Designing a minibinder for a Kushneria YcgL domain protein

The target is YcgL domain-containing protein KSP9073_02626 from Kushneria.

Target sequence: MTPTPLLCQIYKSPRQEEMFLYVDRTRGLDVVPQALLEGFGPPQSIMMMIMTPERTLARVDTARVIEALKEKGYYLQMPPGGDARTRDQAFDVSGGADDQSA

Starting binder sequence: SAFRERNEREFEEFEALLEAKILGLGVDEREFKRRVRDFSRLLARYIRELEREGRSQAWIDHVKDFKAYILSMLN

Folding the sequences together gives this model.
């Protein structure tokens, strides 16, 4: 018996351009904690794909994504930990809850 | 982005087609491959627009990964 394929839906945060949410499409967004979604903002779907161990993705470790999808039904890709100097653009990481300060 | 909004129907239509293909719902193979080629070109333009707008490399990289994924289905 072959394993059931993992159909993954990937969303972009409208509030944080480097934050992405990977979701097991068969389980949907209902498995994602409400507090996470509040911080993430209305998810914008950007793609879907079958997630397999052989898939090479530029920004995430596929094995970690698959593990999280199987365990929790979602995987949150965060910007690199707290180091704003490594980002492409100036980010106001010191803002906490108001990281959208203009 | 404005590019995505201008092409919203194309994105929605392709995602529905892709989901049907993945789920084995009887998608015409020749039409699917044609649509993959067309959409990959749309994604290439989207990537250039994101670069021109100075959007995050993470966003750009995700679109590049998606383009590579759908092209792999042409094999």
């Amino acid at each position: 018996m072959t394993p059931t394929p993992l159909l993954c839906q990937i969303y972009k945060s409208p509030r944080q351009e480097e934050m992405f949410l990977y979701v097991d499409r068969t389980r949907g967004l209902d498995v994602v904690p409400q507090a996470l979604l509040e911080g993430f903002g209305p998810p914008q779907s950007i793609m879907m794909m079958i997630m397999t161990p052989e898939r090479t993705l530029a920004r995430v470790d596929t094995a970690r994504v698959i593990e999280a999808l199987k365990e929790k039904g979602y995987y949150l890709q965060m910007p690199p930990g707290g180091d704003a100097r490594t980002r492409d653009q100036a980010f106001d990481v010191s803002g906490g809850a108001d990281d959208q300060s203009a | 982005s404005a590019f995505r909004e201008r092409n919203e129907r194309e994105f929605e239509e392709f995602e529905a087609l892709l989901e049907a293909k993945i789920l084995g719902l009887g998608v015409d193979e020749r039409e699917f491959k044609r649509r993959v080629r067309d959409f990959s070109r749309l994604l290439a333009r989207y990537i250039r627009e994101l670069e021109r707008e100075g959007r995050s490399q993470a966003w750009i990289d995700h679109v590049k990964d998606f383009k590579a994924y759908i092209l792999s289905m042409l094999n």

All structures and outcomes here come from computation, not from measurements of binding.

The starting binder is the first parent sequence. What happens on changing its Arg4 to Tyr, when this first-helix arginine hydrogen-bonds to the backbone of target Ser45?

Prediction: Computed binding is about the same, and the parent sequence stays. Tyr4 only grazes Ser45, suggesting that the hydrogen bond contributes little.

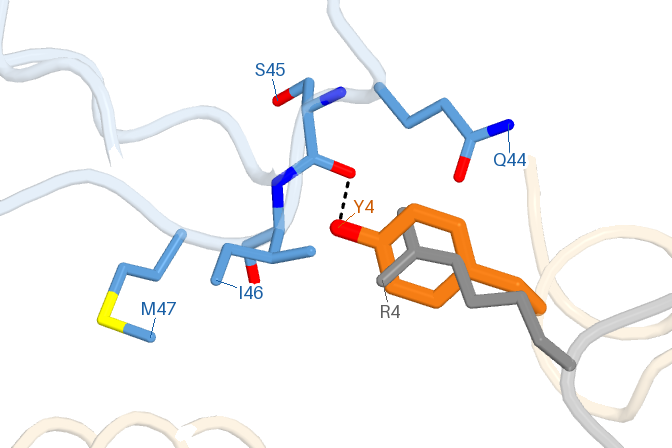
Arg4 to Tyr, with the old side chain gray, the new one orange, and target Gln44, Ser45, Ile46 and Met47 blue. These views use one predicted model apiece and draw its polar contacts as dashes; only those that persist from model to model count as bonds in the text.

In the binder's third helix, Trp59 rests against target Lys12, while Met73 has no lasting target contact. How does a variant with Trp59 to Tyr and Met73 to Phe fare?

Prediction: It outperforms in silico and becomes the parent sequence. Tyr59 reaches target Phe20 and Ile46 as well as Lys12, while Phe73 stays out of contact. Better nonpolar packing may help, but neither replacement can be credited alone.

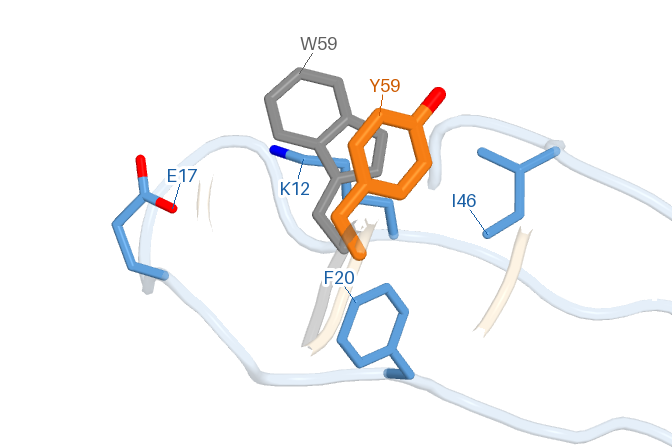
Trp59 to Tyr beside target Lys12, Glu17, Phe20 and Ile46.

Along the first helix, Arg4 now brushes target Ser45 and Ile46, Glu15 brushes target Ile46 to Met48, and Glu19 touches target Met48 and forms a salt bridge with target Arg25. What follows from Arg4 to Phe, Glu15 to Val and Glu19 to Phe?

Prediction: A predicted gain, and all three are carried forward. The binder shifts, laying Phe4 along target Ser45 to Met48, Val15 against target Met48 and Ile50, and Phe19 against target Pro5 and Ile50. Binder Glu12 takes over the salt bridge. A hydrophobic helix face probably suits this largely nonpolar surface.

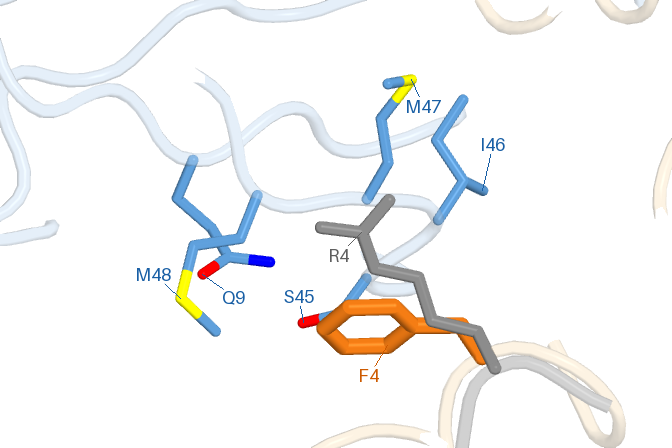
Arg4 to Phe near target Ser45 to Met48, with the old binder overlaid on the new pose.

Phe4 and Phe19 now cover that surface, and Tyr59 meets target Lys12, Phe20 and Ile46. What is the effect of Phe4 to Arg, Phe19 to Glu and Tyr59 to Trp?

Prediction: Computed binding goes down sharply, so the parent sequence stands. The binder moves again: Arg4 bonds to the target Ser45 backbone, Glu19 pairs with target Arg25, and Trp59 touches target Lys12 and Glu17. These contacts apparently cannot replace the lost hydrophobic packing.

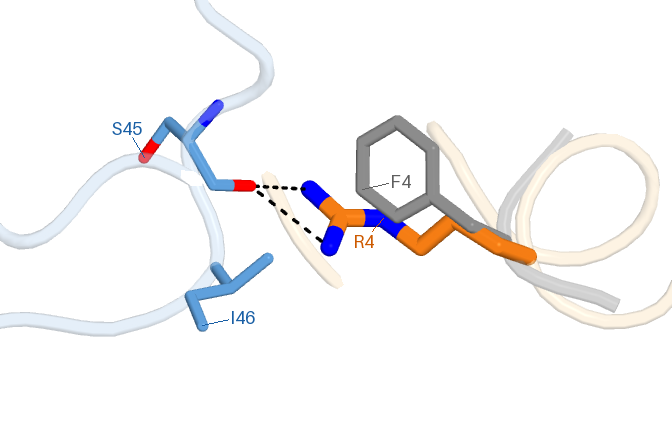
Phe4 to Arg near target Ser45 and Ile46, with the old binder overlaid on the new pose.

Tyr59 lies against target Lys12, Phe20 and Ile46. A turn away, binder His62 touches target Ile10 and Phe20 and hydrogen-bonds to target Tyr22 and Gln77. What do Tyr59 to Arg and His62 to Ile do together?

Prediction: The predicted effect is strongly negative, and the variant is dropped. It cannot be placed reliably on the target, so no contacts explain the loss.

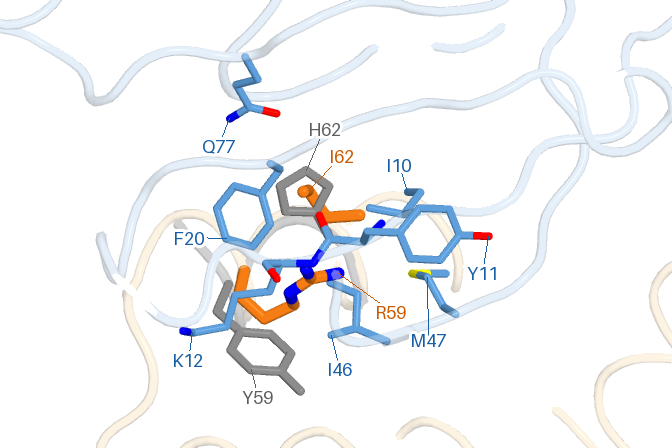
Tyr59 to Arg and His62 to Ile, overlaid on the earlier pose near target Ile10, Lys12, Phe20 and Ile46.

What about His62 to Ile alone, replacing the ring that bonds to target Tyr22 and Gln77?

Prediction: Computed binding goes up, making this the parent sequence. Ile62 nestles among target Ile10, Phe20 and Met47, where nonpolar fit seems worth more than the hydrogen bonds. This points to Arg59 as the likely problem in the previous variant.

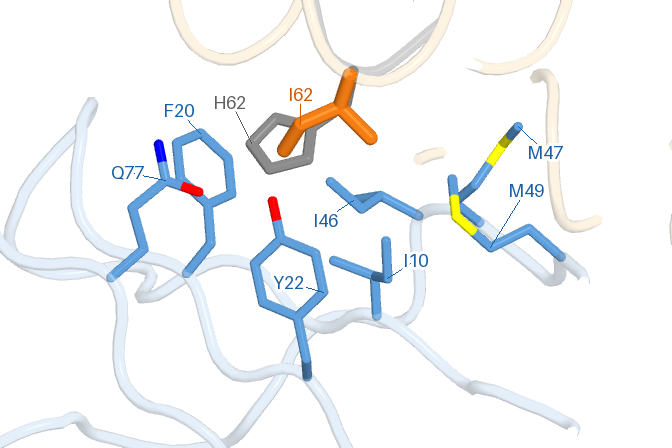
His62 to Ile among target Ile10, Phe20, Tyr22, Met47 and Gln77.

Binder Ile22 touches target Pro5, and binder Tyr69 touches target Arg55. Binder Asp65 lies against target Leu57 and Ala58, hydrogen-bonding to the latter's backbone. How do Ile22 to Phe, Asp65 to Leu and Tyr69 to Gly fare?

Prediction: A large predicted loss, and none is kept. The binding arrangement is uncertain. Leucine cannot make the aspartate's hydrogen bond, and glycine removes a ring and may loosen the helix, but any of the three could be responsible.

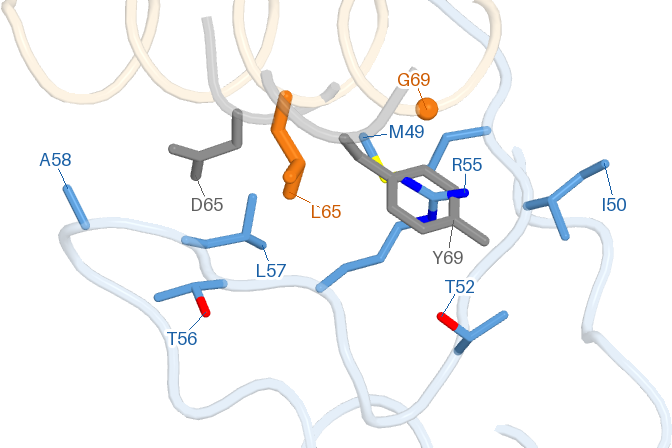
Asp65 to Leu and Tyr69 to Gly near target Arg55, Leu57 and Ala58.

Binder Arg55, in a loop, pairs with target Glu17 near the like-charged target Lys12. Ile62 meets target Ile10, Phe20 and Met47, and Phe66 meets target Met47, Met49 and Arg55. What comes of Arg55 to His, Ile62 to Phe and Phe66 to Trp?

Prediction: The variant underperforms badly in silico and is set aside. His55 loses touch with the target, Phe62 exchanges target Phe20 and Met47 for Tyr22, Ile46 and Met49, and Trp66 adds target Ile50. The larger rings may fit poorly despite reaching further.

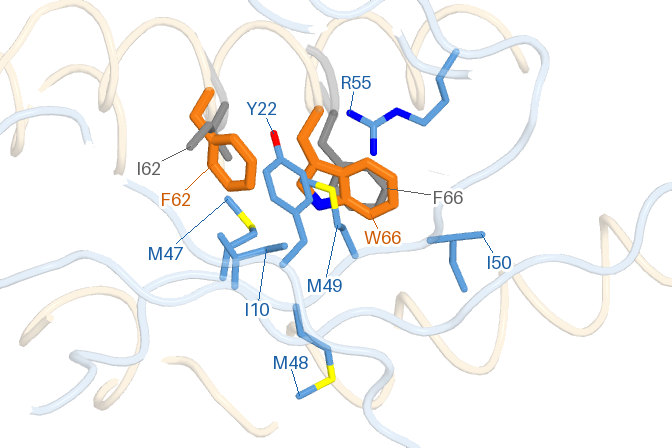
Ile62 to Phe and Phe66 to Trp near target Ile10, Tyr22, Met47 and Met49.

Leu23, in the first helix, leans on target Pro5. Does Leu23 to Val matter?

Prediction: Computed binding holds level, and leucine stays. Valine still reaches Pro5, so the shorter side chain seems sufficient.

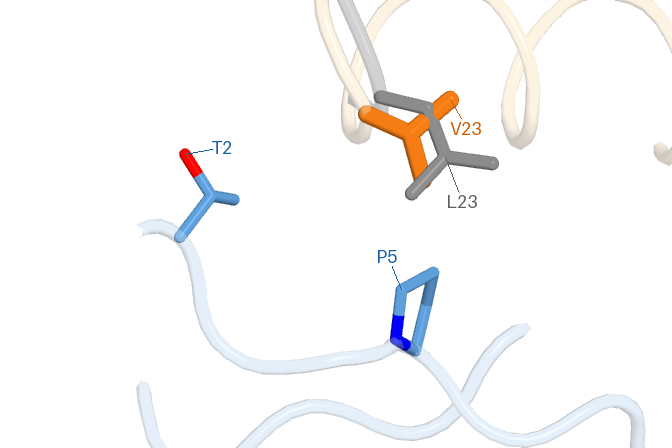
Leu23 to Val beside target Thr2 and Pro5.

Binder loop residue Ser56 touches target Glu17 and Glu18, and its backbone hydrogen-bonds to Glu17. What does Ser56 to Arg bring?

Prediction: No clear predicted change, and serine stays. Arg56 forms a salt bridge with target Glu18 while binder Arg55 loses its own with Glu17, so the effects may cancel.

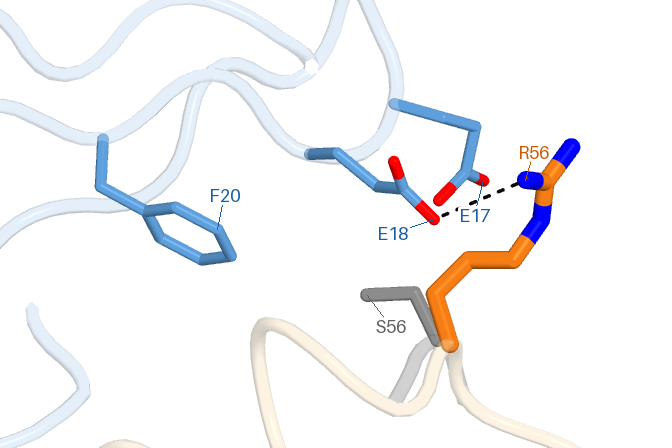
Ser56 to Arg beside target Glu17, Glu18 and Phe20.

Binder Val15 sits against target Met48 and Ile50. How does Val15 to Glu turn out?

Prediction: Computed binding goes down steeply, and valine is retained. Glu15 hydrogen-bonds to target Gln9 and pairs with target Arg25, but the binder shifts and its Phe4 leaves target Ser45 and Met47. A charge here probably disturbs the seating of the hydrophobic face.

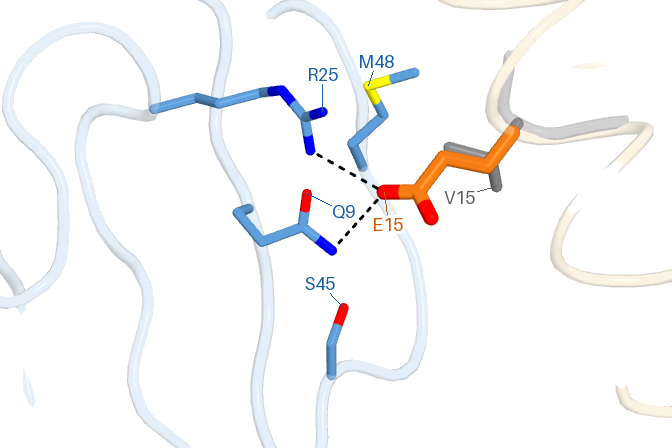
Val15 to Glu near target Gln9, Arg25 and Met48, with the old binder overlaid on the new pose.

Leu23 contacts target Pro5, and binder Arg55 pairs with target Glu17 close to target Lys12. What results from Leu23 to Arg with Arg55 to Lys?

Prediction: The predicted effect is neutral, leaving the parent sequence in place. Arg23 still contacts Pro5, while Lys55 has no steady partner. Losing the salt bridge may be offset by escaping the repulsion from Lys12.

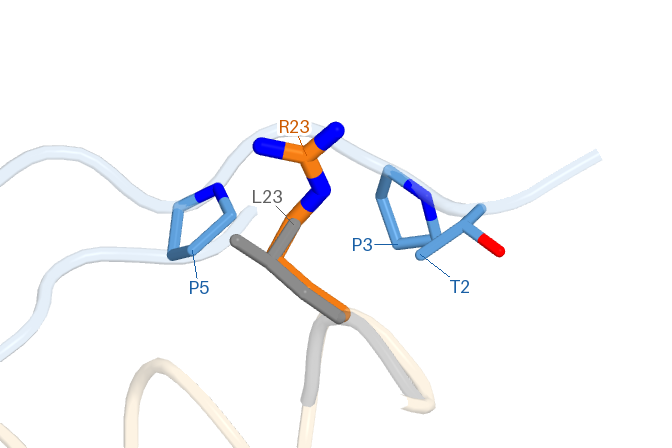
Leu23 to Arg beside target Thr2, Pro3 and Pro5.

Ser40, in the binder's second helix, makes no lasting target contact. What does Ser40 to Ala do?

Prediction: The variant ties in silico and is not adopted. Alanine is also away from the interface, which likely explains the result.

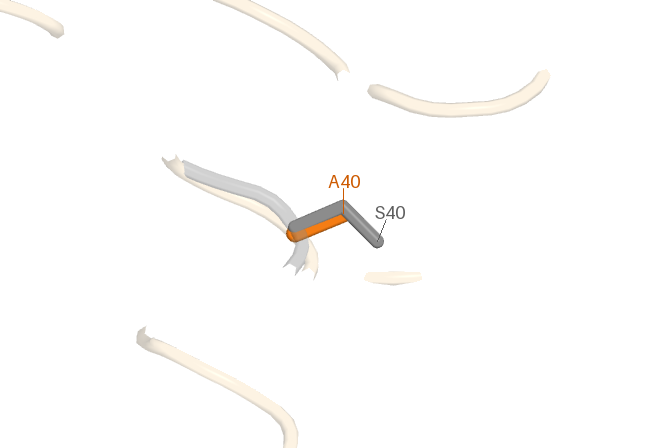
Ser40 to Ala, with no target residue near enough to draw.

Second-helix Tyr46 hydrogen-bonds to the backbone of target Ile46, and binder Phe66 rests on target Met47, Met49 and Arg55. How do Tyr46 to Trp and Phe66 to Met perform?

Prediction: A predicted loss, so neither is kept. Trp46 trades the hydrogen bond for contact with target Met47, and Met66 keeps the methionines but misses target Arg55. Either change could account for it.

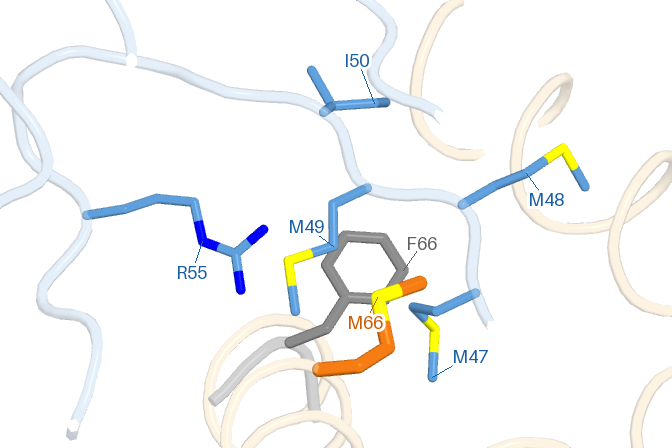
Phe66 to Met near target Met47, Met49 and Arg55.

In the binder, Phe14 has no steady target contact, Val15 meets target Met48 and Ile50, and Ala58 meets target Glu18, Phe20 and Arg59. What about Phe14 to Val, Val15 to Ala and Ala58 to Glu?

Prediction: The predicted effect is negative, and the parent sequence remains. Ala15 only skims target Leu7 and Ile50. Glu58 gains a salt bridge to target Arg59 but lies near the like-charged Glu18. Thinner packing and repulsion are both plausible causes.

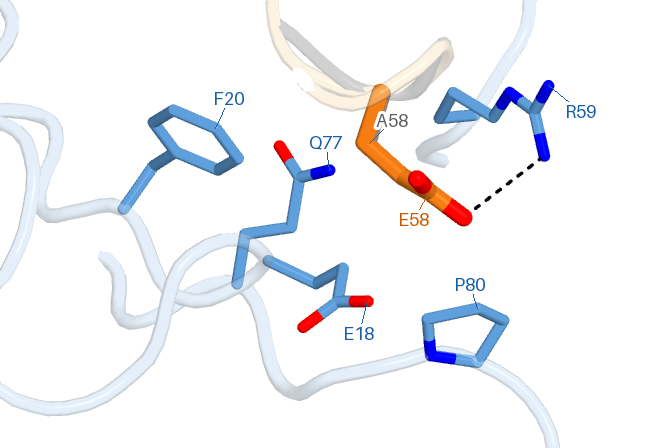
Ala58 to Glu among target Glu18, Phe20, Arg59 and Pro80.

Phe19 covers target Pro5 and Ile50, and Ile62 contacts target Ile10, Phe20 and Met47. What follows from Phe19 to Tyr and Ile62 to Tyr?

Prediction: This variant underperforms by a wide margin in silico and is discarded. Tyr19 keeps its neighbors and bonds to the Pro5 backbone. Tyr62 hydrogen-bonds to target Tyr22 and Gln77 but leaves Ile10 and Met47. A bulky ring at 62 is again suspect, though not tested alone.

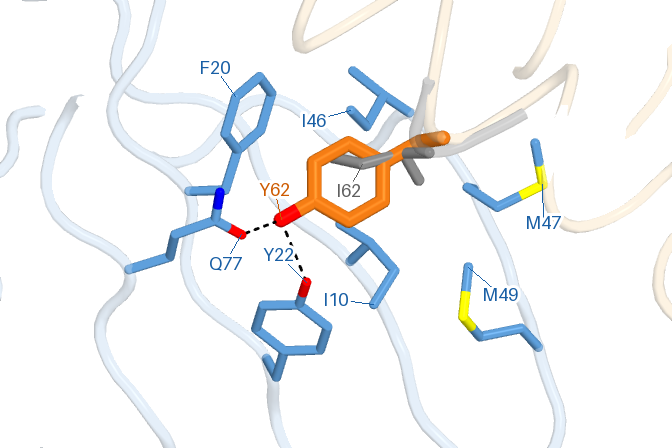
Ile62 to Tyr among target Ile10, Phe20, Tyr22, Met49 and Gln77.

Tyr59 touches target Lys12, Phe20 and Ile46, and Tyr69 lies along target Arg55. How do Tyr59 to Trp and Tyr69 to Phe compare with the parent sequence?

Prediction: Computed binding is essentially unchanged, and both tyrosines stay. The new rings keep the same partners, suggesting that aromatic packing matters more than either hydroxyl.

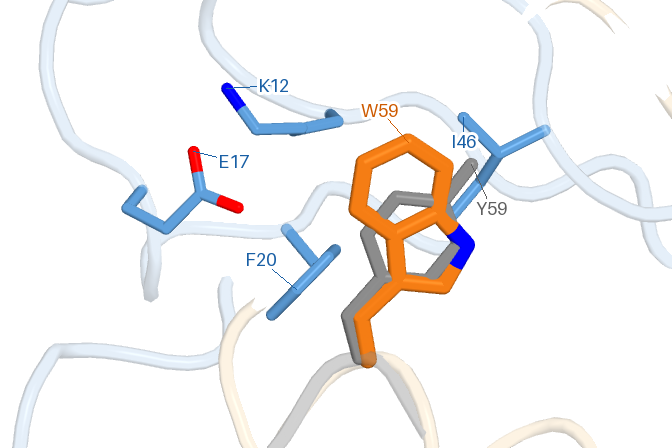
Tyr59 to Trp beside target Lys12, Glu17, Phe20 and Ile46.

The best design overall carries Arg4 to Phe, Glu15 to Val, Glu19 to Phe, Trp59 to Tyr, His62 to Ile and Met73 to Phe. It shows a large predicted gain over the start, with a confidently modelled interface.

Final sequence: SAFFERNEREFEEFVALLFAKILGLGVDEREFKRRVRDFSRLLARYIRELEREGRSQAYIDIVKDFKAYILSFLN

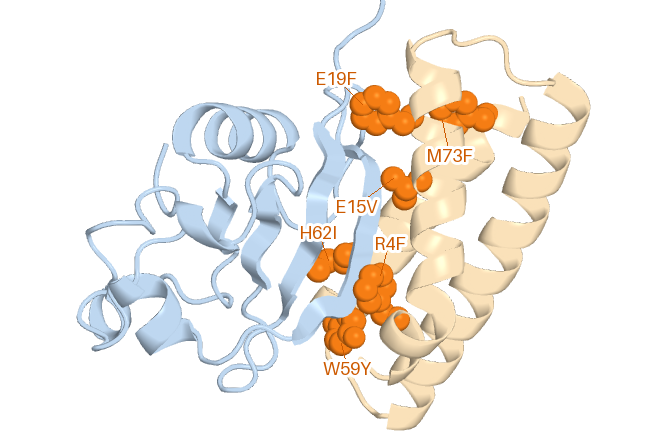
The final complex, with the target pale blue, the binder pale orange and side chains that differ from the start as orange spheres.

The predictions favor a binder whose first and third helices cover the target's nonpolar strands. On the first, that means Phe4, Val15 and Phe19 over target Pro5 and the stretch from Ser45 to Ile50. On the third, it means an aromatic ring at 59 and a branched aliphatic isoleucine at 62, facing target Ile10, Phe20 and Met47. Single replacements support Val15 and Ile62 most directly. Binder Tyr46, Asp65, Phe66 and a ring at 69 also seem worth keeping, though that evidence comes from combined replacements. Positions 23, 40, 55 and 56 tolerate some change.

The predictions disfavor glutamate at 15 and, less certainly, arginine at 59 and large rings at 62. Across these variants, new hydrogen bonds and salt bridges do not raise computed binding when they come at the expense of hydrophobic fit.